The surface covered by this nanobody had two parts: a helical patch mixing hydrophobic and polar side chains, and a set of strands rich in arginine. Both belonged to an Rv3235 family protein from Williamsia, of which the sequence shown may be a single domain.

Target: MPDGVDLEMRQFAIGAIKLVLEVMNRRRPVTQLSAVAIPHIADQFRTLLSTGSDRGGPPAALLRLHTQSIRPDVAEITVVYGRGHRVFAMGARVERRRVVMRAAEPGGARRRTQRCLLTAVTVG

Starting nanobody: QVQLQESGGGLVQAGGSLRLSCAASGRIDFIIKEGWYRQAPGKERELVATIDFADIIKYADSVRGRFTIARDNAKNTVYLQMNSLNPEDTAVYYCNAEIHDLDTLEPYDYWGQGTQVTVSS

Co-folded model of the target and the binder:
Amino acid sequence: MPDGVDLEMRQFAIGAIKLVLEVMNRRRPVTQLSAVAIPHIADQFRTLLSTGSDRGGPPAALLRLHTQSIRPDVAEITVVYGRGHRVFAMGARVERRRVVMRAAEPGGARRRTQRCLLTAVTVG
Amino acid sequence: QVQLQESGGGLVQAGGSLRLSCAASGRIDFIIKEGWYRQAPGKERELVATIDFADIIKYADSVRGRFTIARDNAKNTVYLQMNSLNPEDTAVYYCNAEIHDLDTLEPYDYWGQGTQVTVSS
Repeated sequence: MPDGVDLEMRQFAIGAIKLVLEVMNRRRPVTQLSAVAIPHIADQFRTLLSTGSDRGGPPAALLRLHTQSIRPDVAEITVVYGRGHRVFAMGARVERRRVVMRAAEPGGARRRTQRCLLTAVTVG
Repeated sequence: QVQLQESGGGLVQAGGSLRLSCAASGRIDFIIKEGWYRQAPGKERELVATIDFADIIKYADSVRGRFTIARDNAKNTVYLQMNSLNPEDTAVYYCNAEIHDLDTLEPYDYWGQGTQVTVSS
């Protein structure tokens, strides 16, 4: 049986998780997570990275990603990633949400759109 | 601020091809999604093609198979290759970028001034 997740949401999950792994590898600033995730996620990773316990180790690389629909606009994500020979797990959730785009010009019209966002991440 | 500048529009006969370019300049924090919209006289602006940070591409049904969106991140430029043009493709084509501002933490909507594409029969 298919996992019930549309192509857009699955591809978003892959792209967003790769961004998370790049942040974990300190190859991207943690602030970039705010573009693909609710604000709590960036704060969570800021705290995680403050420990420094993974500095100098092998970079995290995506090995497998599995998606499972909870409902049409919500999917749970199971991630398997590696650091060298070690294998780790990560859980995440993606939700498609309505967002309002701000106009660049003062007084410009706002535009409503739908975007996928990470709404939860659990690093094992 | 970000500025978007379209180029490559013009007059072309039906069956012909054009390539539109959109160059972005200024402080570009994180591009969430970018692409092309068009507006024909008396009609509402409609999506033509978009590409996002995860390389997800969407096309309007009316252009699928004929138009191709591509991005050159080194030049901060997005392209629209338009093949097999027909008169119903006649419109002003607008470049759009949805950019997340890393200072305000808000998503912003930027638009170019538009470039005219006219397809004659």

The binder's CDR1 and CDR2 loops lay mainly against the helices, while CDR3 reached from the helices to the strands. Every structure and outcome described here was computed, and none was measured.

## Round 1: I56P

The CDR2 edit I56P was predicted to impair binding and was dropped. Isoleucine had rested against the target's helical residues E8, Q11 and F12, whereas proline reached only Q11. Its compact ring probably covered too little of the helix.

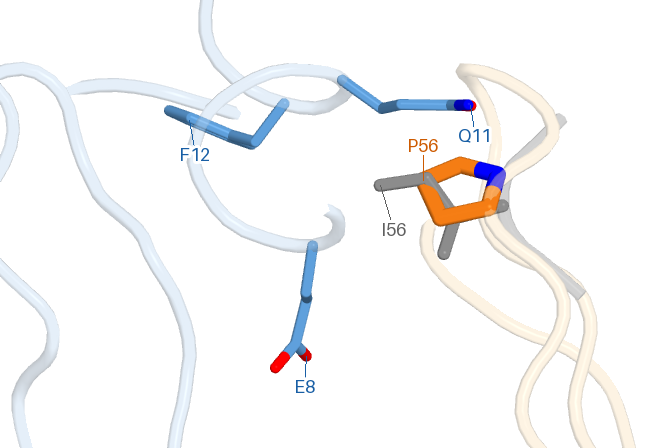
I56P beside target E8, Q11 and F12, with the old side chain gray, the new one orange and the target's residues blue. Only one of the repeated predictions is pictured each time, with dashes for its possible hydrogen bonds; the description keeps to bonds found in a majority of the models.

## Round 2: F53Y

For F53Y, also in CDR2, the predicted effect was strongly negative. Phenylalanine had nestled among target F12, G15, A16 and V36. Tyrosine traded F12 for L19 and hydrogen-bonded to the A16 backbone, while binder K58 lost its salt bridge to target E8. Accommodating the hydroxyl may have shifted the loop.

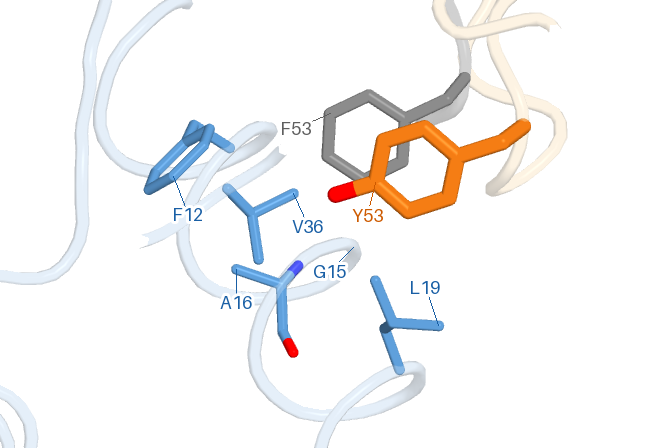
F53Y among target F12, G15, A16, L19 and V36.

## Round 3: D109Q

In CDR3, D109Q was predicted to be damaging. Glutamine kept the backbone hydrogen bonds to target R102 and A104, but the salt bridge to R111 became an ordinary hydrogen bond. A neutral amide was presumably a poorer partner for arginine.

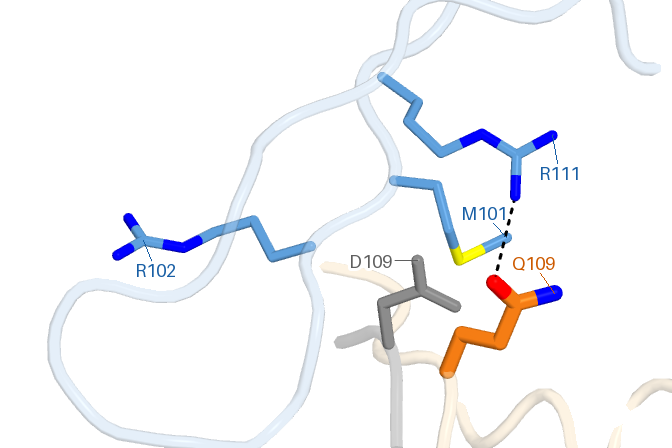
D109Q with target M101, R102 and R111.

## Round 4: P107D

The CDR3 edit P107D was predicted to improve binding, and the variant became the best design so far. Like proline, aspartate lay against target M101 and paired its backbone with that of R102. It also formed a salt bridge to target R115, the likely source of the gain.

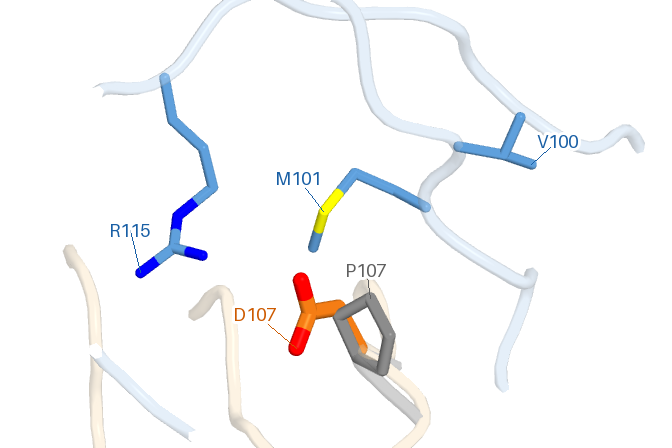
P107D with target V100, M101 and R115.

## Round 5: D109P

With D107 carried forward, D109P was predicted to impair binding severely. Proline touched target M101, A103 and A104, but the backbone bonds to R102 and A104 vanished, as did the salt bridges from binder positions 109 and 98 to target R111. Having neither a charge nor a backbone NH, proline seemed ill-suited to both roles.

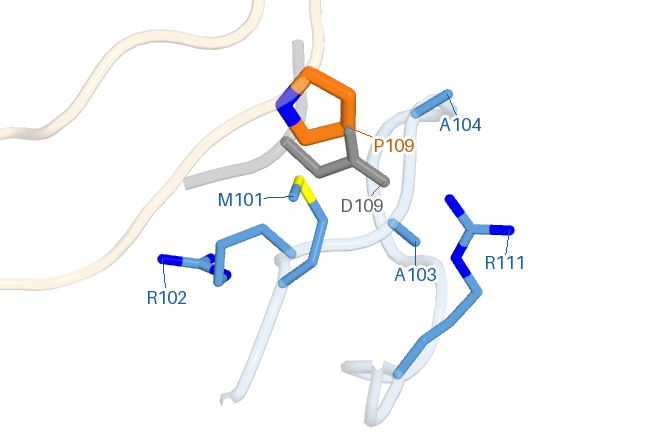
D109P against target M101 through A104 and R111.

## Round 6: F53L and D109W

Together, F53L and D109W were predicted to be highly damaging. On the helices, leucine retained only target F12. Tryptophan kept the backbone pairing and spread over more of the target, including its A109 and R110, but gave up the salt bridge to R111. Either edit could have been responsible, and the added bulk did not rescue the pair.

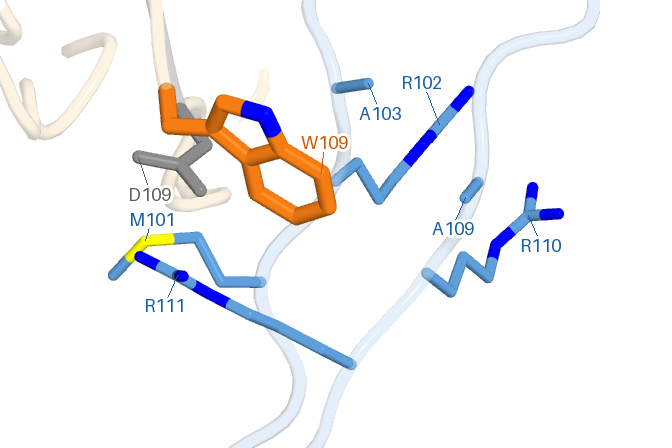
D109W with target M101, R102, A103, A109, R110 and R111.

## Round 7: D109N

D109N had a strongly negative predicted effect. Asparagine preserved the contact with target M101 and the backbone bonds, yet no longer engaged R111. Because it is nearly the same shape as aspartate, this was the clearest sign that charge mattered here.

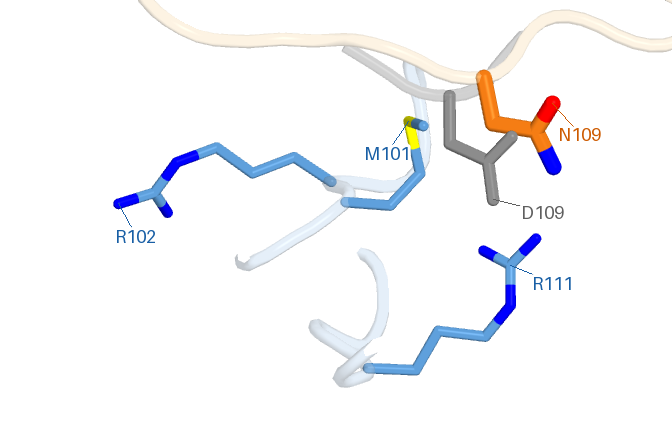
D109N beside target M101, R102 and R111.

## Round 8: E98P and H100Y

The CDR3 edits E98P and H100Y were predicted to impair binding greatly. Glutamate had formed a salt bridge with target R111, and histidine had hydrogen-bonded to target S34. The variant could not be placed reliably on the target, so its contacts, and each edit's share of the harm, remained unknown.

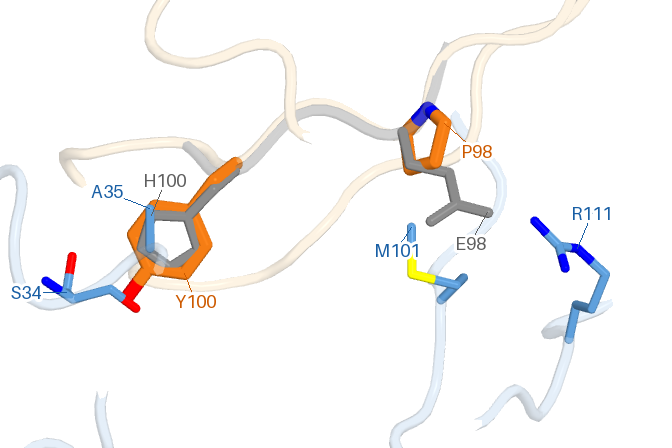
E98P and H100Y, overlaid on the earlier design's pose, with target S34, A35, M101 and R111.

## Round 9: F30I

F30I, in CDR1, was predicted to be very damaging. Phenylalanine had lain on the helical patch around target L19 and A35. Isoleucine branches close to the backbone and may have fitted the loop poorly, but no dependable binding geometry emerged to test that idea.

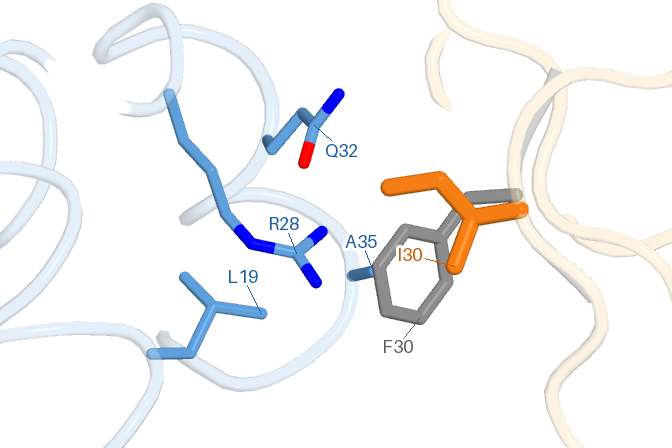
F30I near target L19, R28, Q32 and A35.

## Round 10: D52A and I56F

The CDR2 pair D52A and I56F was predicted to be advantageous, and both joined D107 in the best design so far. Isoleucine had by then touched only target Q11, while phenylalanine extended across L7, E8 and Q11. Binder F30 exchanged target Q32 for V36, and binder F53 gained target L19.

Fuller coverage of the helices was a plausible explanation. Although position 52 made no lasting contact before or after, it could have influenced the loop, so neither edit could be credited alone.

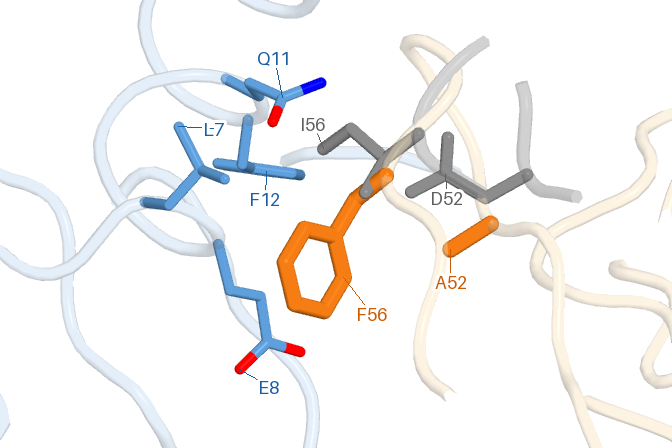
D52A and I56F with target L7, E8, Q11 and F12.

## Round 11: F30Y

On this new background, the predicted effect of F30Y was negative. Tyrosine held on to target L19 and A35 but lost V36, and binder F53 slipped off L19. The hydroxyl may have been awkward on this largely nonpolar patch.

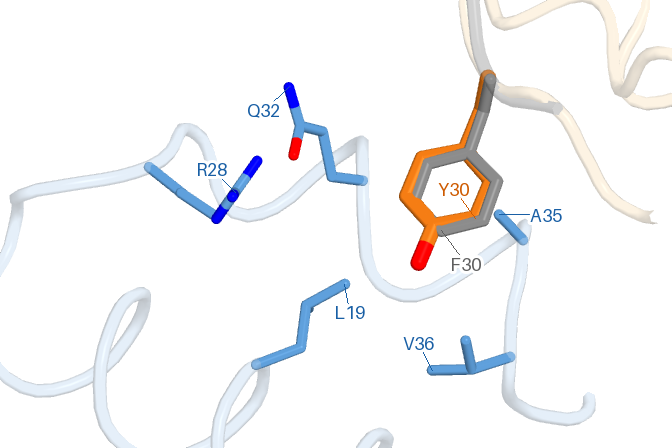
F30Y among target L19, R28, Q32, A35 and V36.

## Round 12: A54S and F56L

A54S and F56L, both in CDR2, were predicted to be tolerated but offered no gain and were not kept. Serine leaned on target Q11, where alanine had made a backbone hydrogen bond. Leucine covered target L7, E8 and Q11 as phenylalanine had, suggesting that an aromatic ring was optional, although binder F30 and F53 lost some packing.

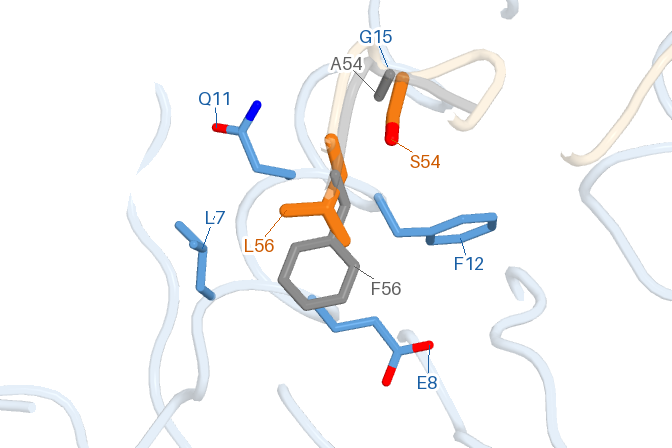
A54S and F56L with target L7, E8, Q11, F12 and G15.

## Round 13: L102F

The CDR3 edit L102F left predicted binding about the same, and leucine stayed. The ring kept target Q32 and added A35, while binder F30 lost target V36 and binder F53 lost target L19. These changes may have offset one another.

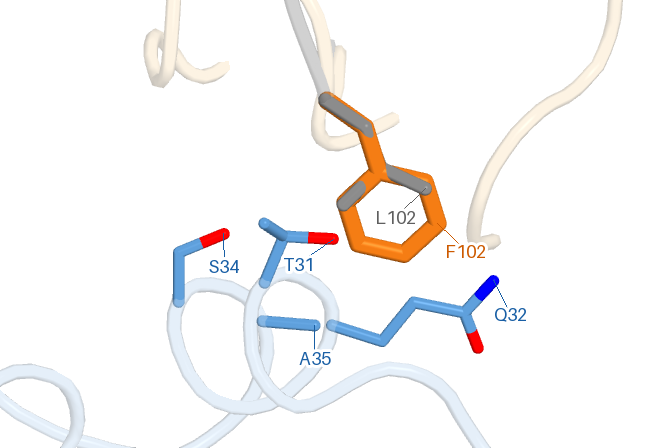
L102F beside target T31, Q32, S34 and A35.

## Round 14: F30M and N96Q

Combining F30M in CDR1 with N96Q in CDR3 was predicted to be tolerated, though neither was adopted. Methionine kept target A35 and exchanged L19 and V36 for Q32, while position 96 only grazed target R111 in either form. Contacts alone did not explain why this variant fared better than F30Y, but methionine's flexibility may have helped.

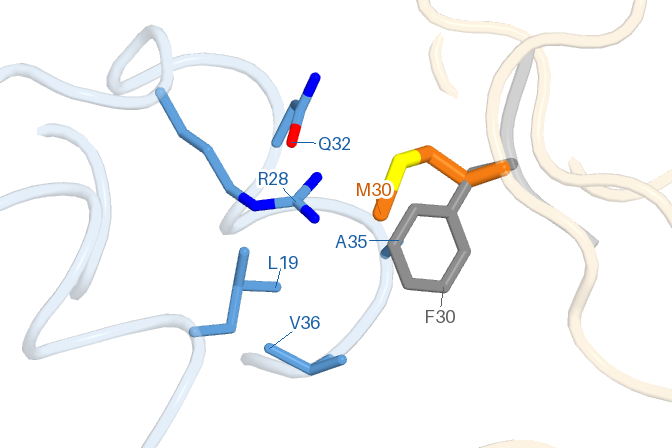
F30M with target L19, R28, Q32, A35 and V36.

## Round 15: H100A and L102D

H100A and L102D, both in CDR3, were predicted to impair binding. Alanine still touched target A35 but could not replace histidine's hydrogen bonds to the side chain and backbone of S34. Aspartate merely brushed target T31 and Q32, where leucine had packed against Q32. Either loss might have accounted for the result.

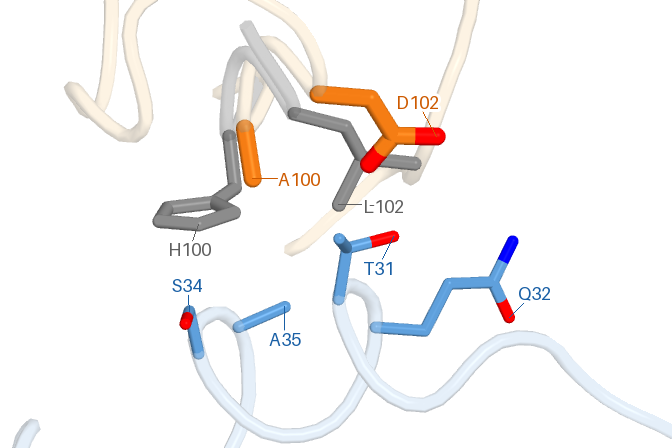
H100A and L102D near target T31, Q32, S34 and A35.

## Round 16: E106S

For E106S in CDR3, the predicted effect was neutral, and glutamate was retained. Serine gave up the salt bridge to target R102 and scarcely reached that residue. That ion pair apparently contributed little, as often happens when water competes for the charges.

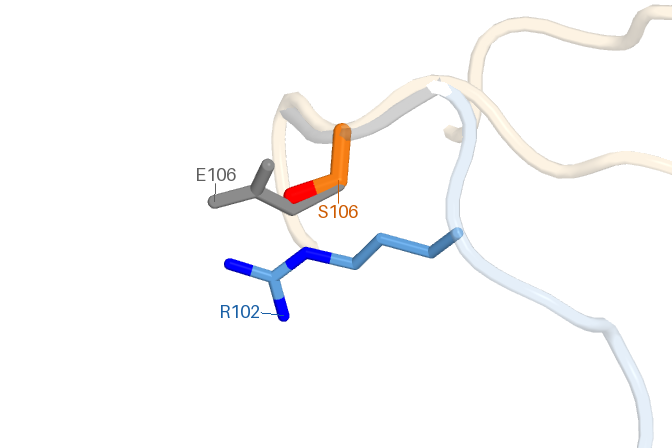
E106S beside target R102.

## What the predictions favored

The best design overall came from round 10 and carried D52A, I56F and P107D. It was predicted to bind far better than the starting nanobody.

Final nanobody: QVQLQESGGGLVQAGGSLRLSCAASGRIDFIIKEGWYRQAPGKERELVATIAFADFIKYADSVRGRFTIARDNAKNTVYLQMNSLNPEDTAVYYCNAEIHDLDTLEDYDYWGQGTQVTVSS

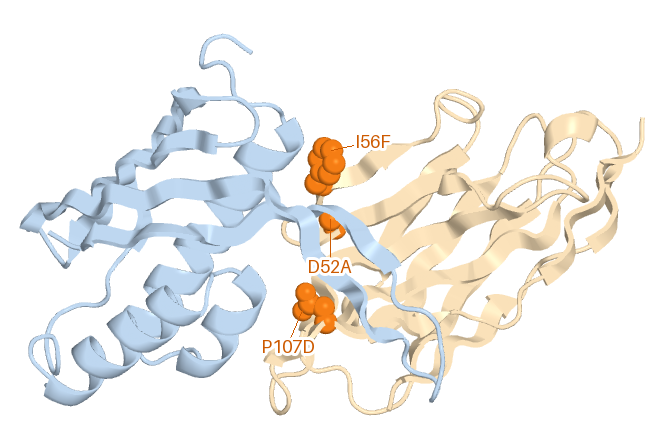
The final complex, with the target pale blue, the binder pale orange and the side chains changed by D52A, I56F and P107D as orange spheres.

Against the target's helices, the predictions favored hydrophobic binder side chains: phenylalanine at 30 and 53, and phenylalanine at 56 together with alanine at 52. Methionine at 30 and leucine at 56 were each tolerated within a pair of edits. Histidine at 100, bonded to target S34, seemed worth keeping, although it was never changed alone, and binder position 102 accepted leucine or phenylalanine.

Along the strands, they favored intact backbone pairing and well-placed acidic side chains: binder D107 facing target R115, and binder D109, probably supported by E98, facing target R111. The charge at binder position 106 appeared dispensable. The choices they disfavored were tyrosine at 30 or 53, isoleucine at 30, proline at 56 or 109, and loss of the negative charge at 109.